Nanobody substitutions against a DUF1488 family protein

The target is a DUF1488 family protein from Paraburkholderia tropica, or possibly one domain of it. The site addressed by the binder, a 119-residue nanobody, spans a helix, nearby strands and adjoining loops.

Target sequence: MLFEWRSVGMQIRFSREAVRFSPGGILFDAWIDDVPLVCEISSEALIEHFGASPSRTGCLIAFNAHRTEIEVVAARTIPHRVASGHCNIFRRDFHAITRTPSGQR

Starting nanobody: EVQLVESGGGLVQAGGSLRLFCAASGFTVSNSPMAWLRQAPGKRREWVAIITSDGTPDYAKSVKDRFTISRDNAKNTVSLQMNSLKPEDTAIYFCAKENPGGPRASISWGQGTQVTVSS

Co-folded model of the target and the binder:
């Protein structure tokens, strides 16, 4: 419970549906306690952190290949960043979770 | 219905070469963005090579200059020529395509073909 303190004040779920593109990245749907929101992972995060080819198809492939990790980071980020039903996920959000606990952001 | 069937996998010595094939049905590979991905034991599926609709290829850093993706429009296939193979290239290799149309995007995958590179 201590390192997964997500149940304090909210329950987060992610859509299983296909994603959408934005000019800046990929949009995927989520809910906080059944209230809908949209997450956006930046193309920069996909390209620079996940090594995606810099194209629409390349970013989509990387998103699908890493979706579980992206959703874990998004779930951690939403409580501290969601605004007006939207949560941006940037490259910097992946440094803390992917390798060691000491890098949390 | 879209189907992708990978073939050409097998056991090969390090430093050797192998050519994978992806037979497509239910769509034409000409002008379709296509990709090869791989999944090593205990690891996440990672992209290996992409060929865009205009025929421009791109490669993951780990395989650049060793692997070549190409399309054969007459046979409706995509291939991956793999040279200078290393034990780290051992994985199940998957062919993939982006499904077109609509406001939502998805990826179709094949069942994969095993490549094993012995040292």
């Amino acid at each position: 419970m201590l390192f997964e303190w997500r149940s304090v004040g909210m329950q987060i779920r992610f859509s299983r549906e296909a994603v959408r593109f934005s000019p800046g990245g990929i949009l995927f749907d989520a809910w906080i306690d059944d209230v809908p929101l949209v997450c956006e992972i930046s193309s920069e995060a996909l390209i620079e952190h996940f090594g995606a080819s810099p194209s629409r198809t390349g970013c989509l492939i990387a998103f699908n290949a890493h979706r579980t990790e992206i959703e874990v980071v998004a779930a951690r980020t939403i409580p501290h960043r969601v605004a007006s039903g939207h949560c941006n996920i940037f490259r910097r959000d992946f440094h803390a979770i992917t390798r060691t606990p000491s890098g949390q952001r | 219905e879209v189907q992708l069937v990978e073939s050409g996998g097998g056991l090969v010595q390090a430093g050797g070469s192998l050519r994978l094939f992806c037979a497509a049905s239910g769509f034409t590979v000409s002008n379709s963005p296509m990709a090869w991905l791989r999944q090593a034991p205990g690891k996440r599926r990672e992209w290996v090579a992409i060929i865009t609709s205009d025929g421009t290829p791109d490669y993951a850093k780990s395989v650049k200059d060793r692997f070549t993706i190409s399309r054969d429009n007459a046979k409706n296939t995509v291939s991956l020529q793999m040279n200078s193979l290393k034990p780290e290239d051992t994985a199940i290799y998957f062919c993939a395509k982006e499904n077109p149309g609509g406001p939502r995007a998805s990826i179709s995958w094949g069942q994969g073909t095993q490549v094993t590179v012995s040292s």

Residues are numbered sequentially along each chain, without an antibody numbering scheme. On the target, R56, T57, L60, I61 and N64 to H66 are helical, V19 to F21 and D29 lie in strands, and A18 and G51 to S55 lie in loops. All substitutions are in the binder, whose three variable loops are CDR1, CDR2 and CDR3. Each round starts from the best design so far and is compared with it. Every structure and outcome here is a computed prediction, with nothing measured.

1. What happens with D to S at position 58 and A to S at position 105? Result: The pair comes out far behind in the prediction. Beforehand, D58 in CDR2 hydrogen-bonds to target S53, while A105 in CDR3 makes a backbone hydrogen bond with target V19 and rests against F21 and L60. The variant has no reliable placement. A polar serine may suit that oily patch poorly, but either substitution could be responsible.

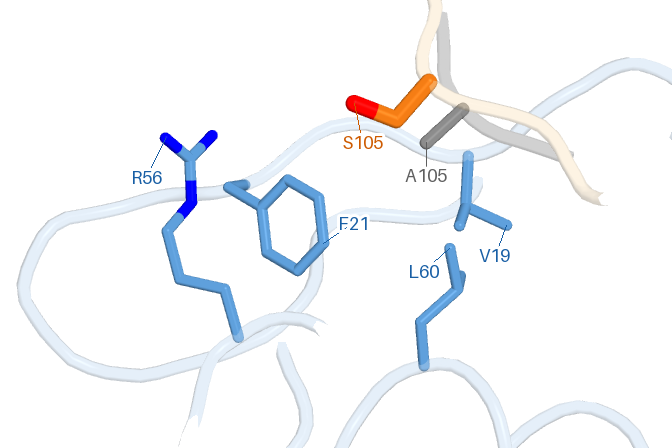
A to S at position 105, with the old side chain gray, the new one orange, and target V19, F21, R56 and L60 blue. Here and below, any dashes link polar atoms that lie close in one sampled model; a bond that most other predictions lack is treated as absent in the text.

2. How do E to L at position 98 and A to I at position 105 fare? Result: This variant falls far behind, and its modelled position is uncertain. E98 in CDR3 forms a salt bridge with target R56 and a hydrogen bond with T57. Leucine's side chain can supply neither, and the branched isoleucine may also fit badly beside the target strand.

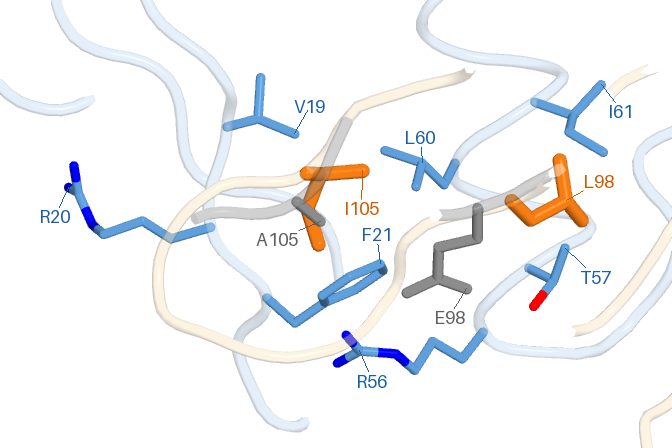
E to L at position 98 and A to I at position 105, overlaid on the earlier pose near target V19, F21, R56 and T57.

3. What does R to T at position 104 do? Result: The prediction is about level, so the starting design stays. R104 in CDR3 hydrogen-bonds to the backbone of target A18 and pairs with D29, but lies near the target's positive R20. Threonine keeps only the packing against A18, while binder A105 gains packing against target V19. Relief from charge repulsion may offset the lost bonds.

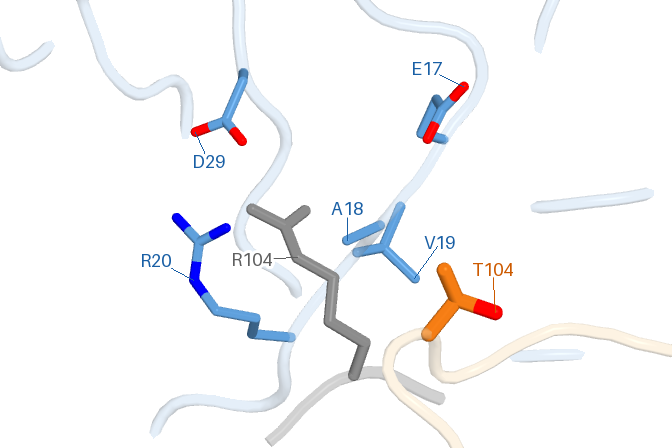
R to T at position 104, beside target A18, R20 and D29.

4. What follows from A to W at position 105? Result: It comes out behind in the prediction, with no dependable binding arrangement. Tryptophan's rigid double ring may be hard to accommodate where alanine meets target F21 and L60, possibly disturbing the backbone bond to V19.

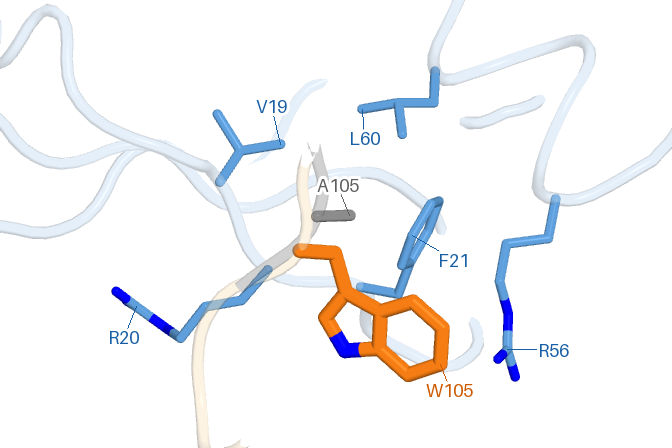
A to W at position 105, beside target V19, F21 and L60.

5. How does P to T at position 100 fare? Result: It comes out ahead in the prediction and is carried forward. Neither residue at this CDR3 position touches the target consistently, although binder E98 gains packing against target T57. Direct contacts at position 100 do not explain the gain. Removing proline's backbone constraint may let the loop settle more favorably.

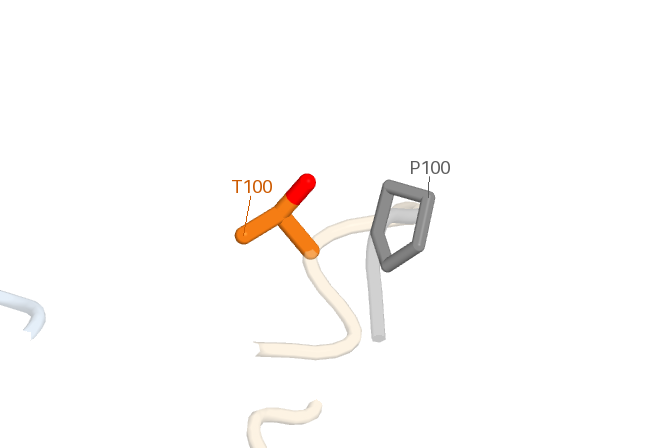
P to T at position 100, with no target residue near enough to draw.

6. What about P to V at position 33 with I to L at position 107? Result: The prediction puts this pair far behind. P33 in CDR1 rests against target T57, and I107 in CDR3 against target L60 and I61. Both replacements are nonpolar, yet the variant cannot be placed reliably, suggesting that shape or backbone geometry matters at one or both positions.

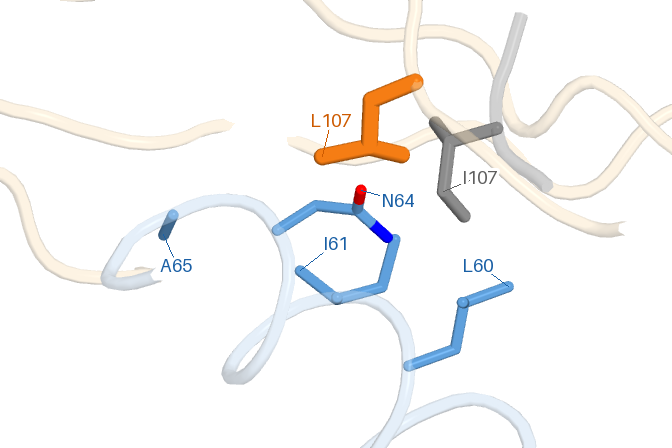
I to L at position 107, beside target L60, I61 and N64.

7. What comes of E to S at position 98 and R to W at position 104? Result: The variant ends up behind. S98 keeps the hydrogen bond to target T57 but loses the R56 salt bridge and L60 contact. W104 lies against target A18 and R20, where arginine in this comparison meets only A18. Binder T100 and A105 also gain packing against target F21 and V19, respectively, but the additions apparently fail to cover the losses.

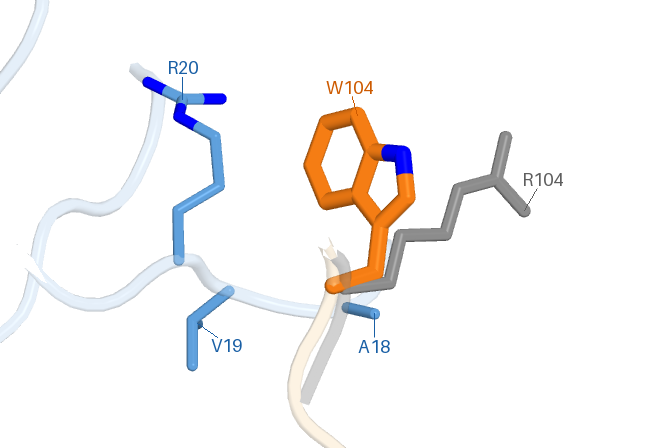
R to W at position 104, beside target A18, V19 and R20.

8. How do A to V at position 35 and I to T at position 50 compare? Result: They come out far behind, with no trustworthy model of the complex. A35 in CDR1 grazes target I61, and I50 in CDR2 packs against that same residue. Threonine offers this hydrophobic spot less nonpolar surface, while valine may crowd it.

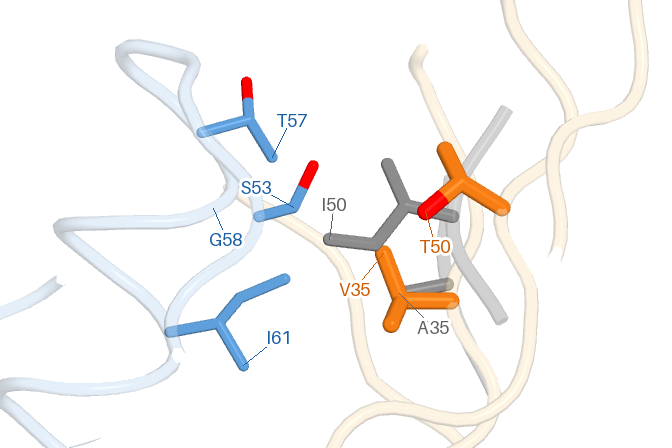
A to V at position 35 and I to T at position 50, near target S53, T57 and I61.

9. What does P to Y at position 33 do? Result: The design drops far behind in the prediction and has no settled placement. The compact proline sits against target T57, where a large aromatic ring may not fit. Losing proline could also alter CDR1's shape, which would fit the valine variant of round 6 too.

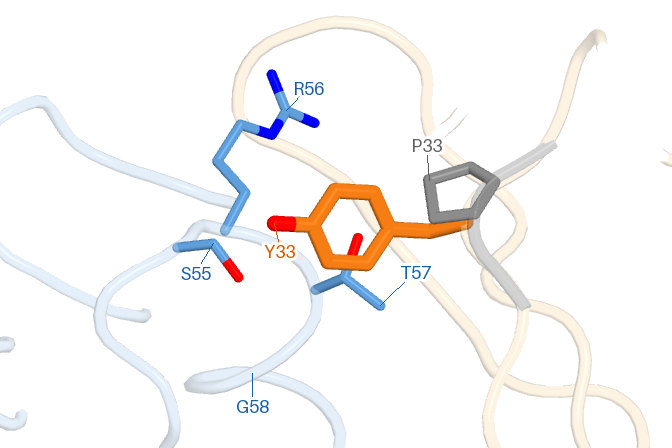
P to Y at position 33, overlaid on the earlier pose near target S55, R56 and T57.

10. What happens with P to D at position 103 and I to L at position 107? Result: The pair comes out ahead in the prediction, and both are kept. In CDR3, P103 only brushes target V19, R20 and F21, whereas D103 packs against R20, plausibly helped by opposite charges. L107 retains target L60 and I61 and adds N64, while binder E98 loses its packing against target T57. Neither substitution earns sole credit, but leucine's acceptance here points toward V33 as the trouble in round 6.

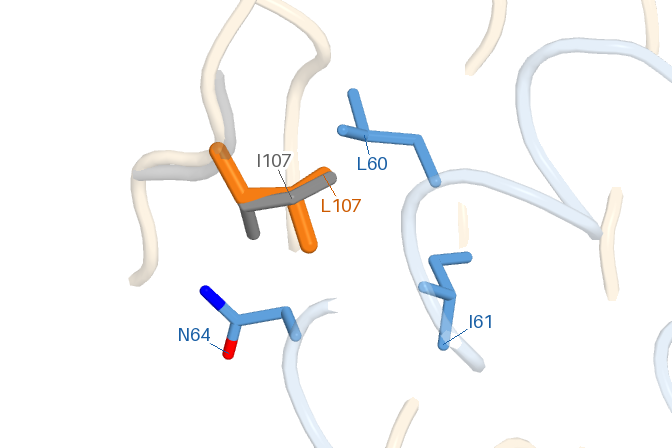
I to L at position 107, beside target L60, I61 and N64.

11. What about T to S at position 100 with R to T at position 104? Result: This variant trails the best design so far. S100 loses a faint contact with target R56. T104 only skims the target, giving up arginine's A18 hydrogen bond and D29 salt bridge. Binder D103 also loses its packing against target R20, and framework R44 its contacts with target A65 and H66. Since T104 is neutral in round 3, either serine or the changed loop context may explain the difference.

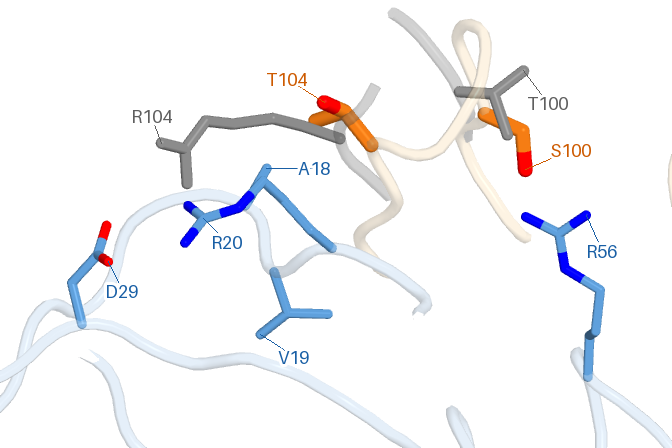
T to S at position 100 and R to T at position 104, near target A18, R20, D29 and R56.

12. How do D to S at position 58 and E to S at position 98 fare? Result: Together they land far behind in the prediction. The hydrogen bonds to target S53 and T57 disappear, as does the salt bridge to R56, and binder R104 loses its pairing with target D29. The short, neutral serines seem unable to replace the reach and charge of the two acids.

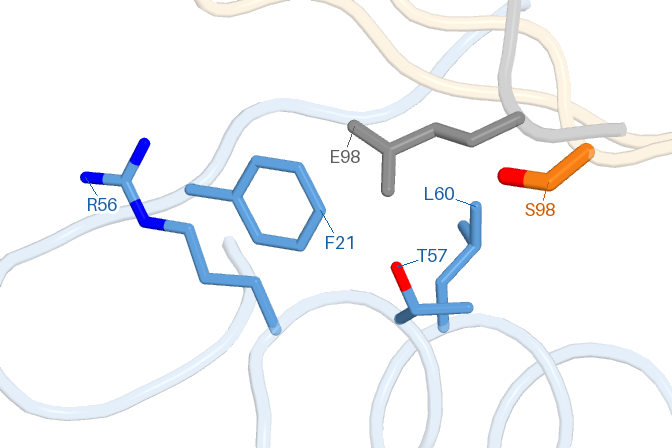
E to S at position 98, beside target F21, R56, T57 and L60.

13. What follows from E to Y at position 98 and R to F at position 104? Result: The design comes out far behind, and its docking is uncertain. Aromatic rings cannot reproduce the salt bridges to target R56 and D29. Tyrosine may also crowd the space glutamate occupies beside target F21 and L60.

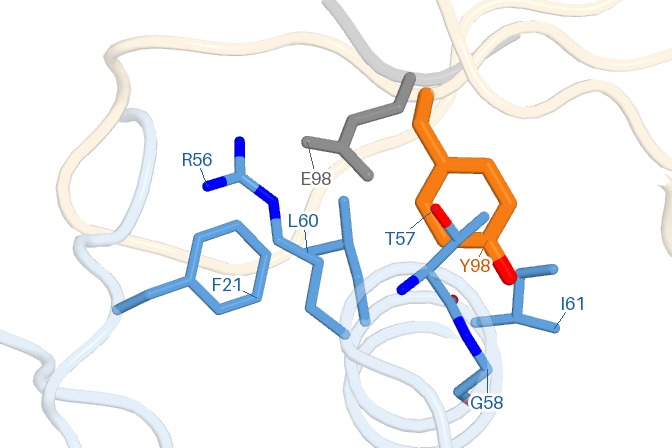
E to Y at position 98, overlaid on the earlier pose near target F21, R56, T57 and L60.

14. What comes of D to N at position 103 and R to I at position 104? Result: The prediction places them behind. N103 trades packing against target R20 for a backbone hydrogen bond with F21, while I104 gives up the bonds to target A18 and D29. Binder E98 also loses its salt bridge with target R56, suggesting that the effects spread along CDR3.

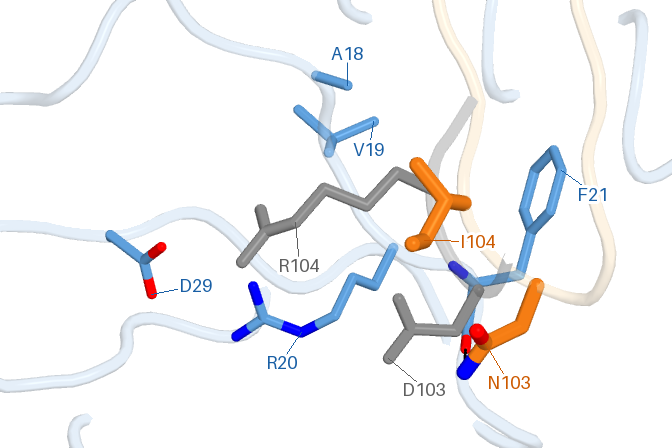
D to N at position 103 and R to I at position 104, near target A18, R20, F21 and D29.

15. How do E to T at position 98 and R to W at position 104 compare? Result: This pair comes out behind in the prediction. T98 still meets target L60, and W104 target A18 and R20, but the salt bridges and hydrogen bonds of both positions are gone. Elsewhere, binder A35, L37 and W47 gain packing as R44 loses contacts. Extra packing appears a poor exchange for matched polar partners.

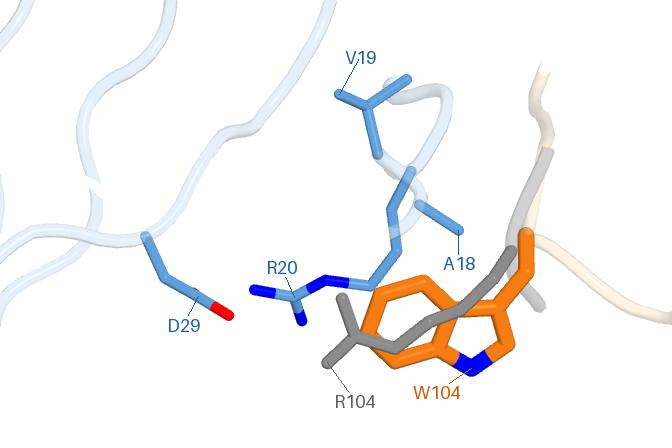
R to W at position 104, beside target A18, R20 and D29.

16. What does D to H at position 58 do? Result: It falls far behind in the prediction. Aspartate hydrogen-bonds to target S53 and sits snugly against it, whereas histidine makes only glancing contact. This single substitution suggests that a compact carboxylate suits that target loop much better than a bulkier ring.

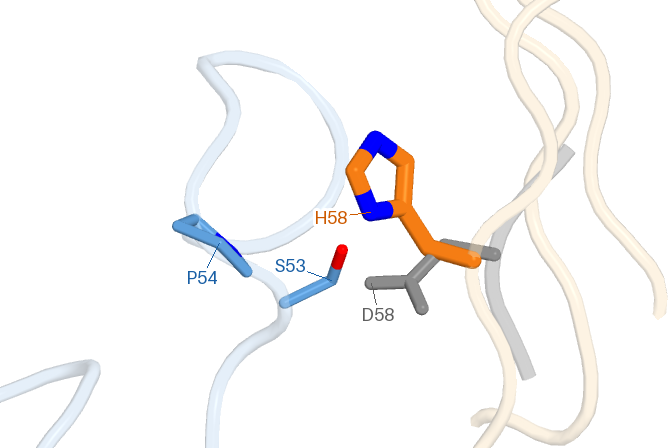
D to H at position 58, beside target S53 and P54.

17. What happens with E to K at position 98 and R to K at position 104? Result: The variant comes out far behind, without a reliable placement. K104 preserves the positive charge near target D29, but K98 reverses the charge facing target R56. Repulsion in place of a salt bridge is the likely cause.

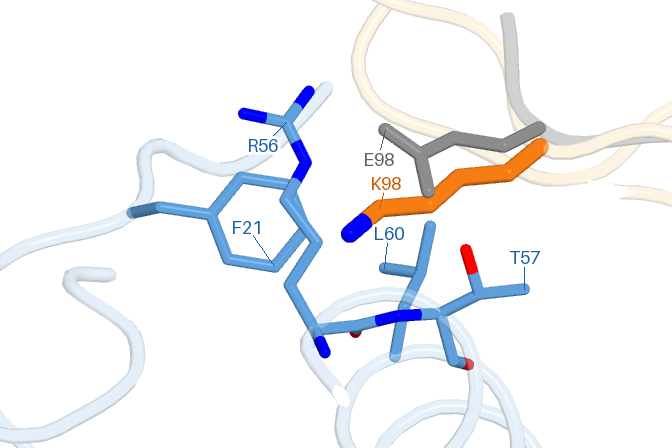
E to K at position 98, overlaid on the earlier pose near target F21, R56, T57 and L60.

18. What about R to K at position 104 with A to F at position 105? Result: The pair runs about even in the prediction and is not kept. K104 retains only packing against target A18. F105 preserves the backbone bond to target V19 and the F21 contact and adds R56, while binder E98 loses its packing against F21. Gains and losses may cancel, and position 105 can evidently hold a ring in this setting.

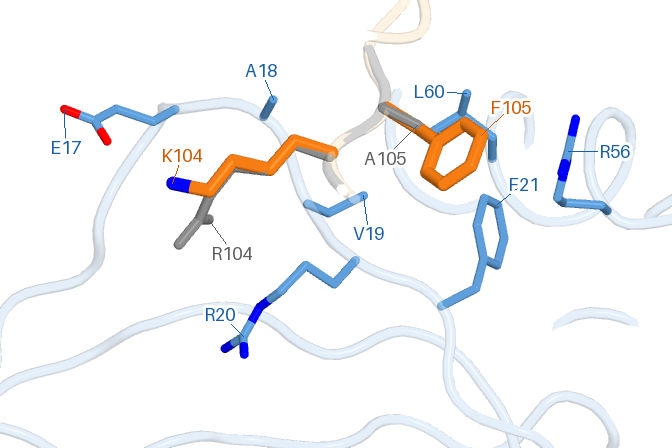
R to K at position 104 and A to F at position 105, near target A18, V19, F21 and R56.

19. How do T to N at position 52 and G to S at position 101 fare? Result: They come out ahead in the prediction, and both are kept. N52 in CDR2 lightly brushes target S55, where threonine has no consistent contact. Neither glycine nor serine at position 101 in CDR3 steadily meets the target. These contacts do not explain the gain, and the two effects cannot be separated.

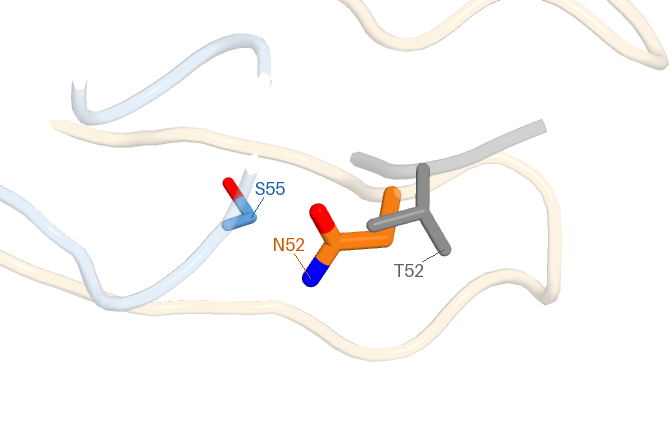
T to N at position 52, beside target S55.

The best design overall comes from round 19 and stands far ahead of the start in the prediction, with a confidently modelled interface. It carries T to N at position 52, P to T at position 100, G to S at position 101, P to D at position 103 and I to L at position 107.

Final nanobody: EVQLVESGGGLVQAGGSLRLFCAASGFTVSNSPMAWLRQAPGKRREWVAIINSDGTPDYAKSVKDRFTISRDNAKNTVSLQMNSLKPEDTAIYFCAKENTSGDRASLSWGQGTQVTVSS

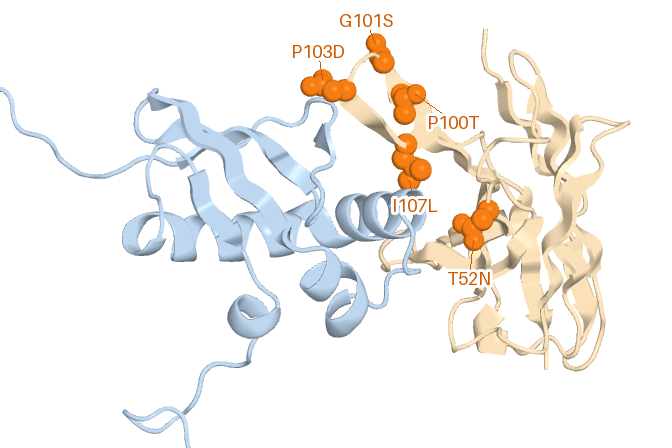
The whole final complex, with the target pale blue, the binder pale orange and side chains that differ from the start as orange spheres.

The predictions favor a binder that surrounds a hydrophobic patch with well-matched polar contacts. Binder L37, W47, I50 and L107 cover target I61, compact P33 meets target T57, and framework R44 and W109 reach target N64 to H66. Two acids appear central: D58 for target S53, and E98 for target R56 and T57. Every variant replacing either falls behind, although E98 is never changed alone.

Along the target strand, the predictions favor keeping position 105's backbone bond to target V19, with alanine or, in one setting, phenylalanine. Binder D103 beside target R20 and R104 reaching target D29 belong to the favored combination, though R104 is sometimes replaceable. Threonine is preferred to proline at position 100, and N52 with S101 helps despite little contact. The predictions argue against removing or reversing the two central negative charges, replacing P33, putting tryptophan at position 105, or combining a larger residue at 35 with a polar one at 50.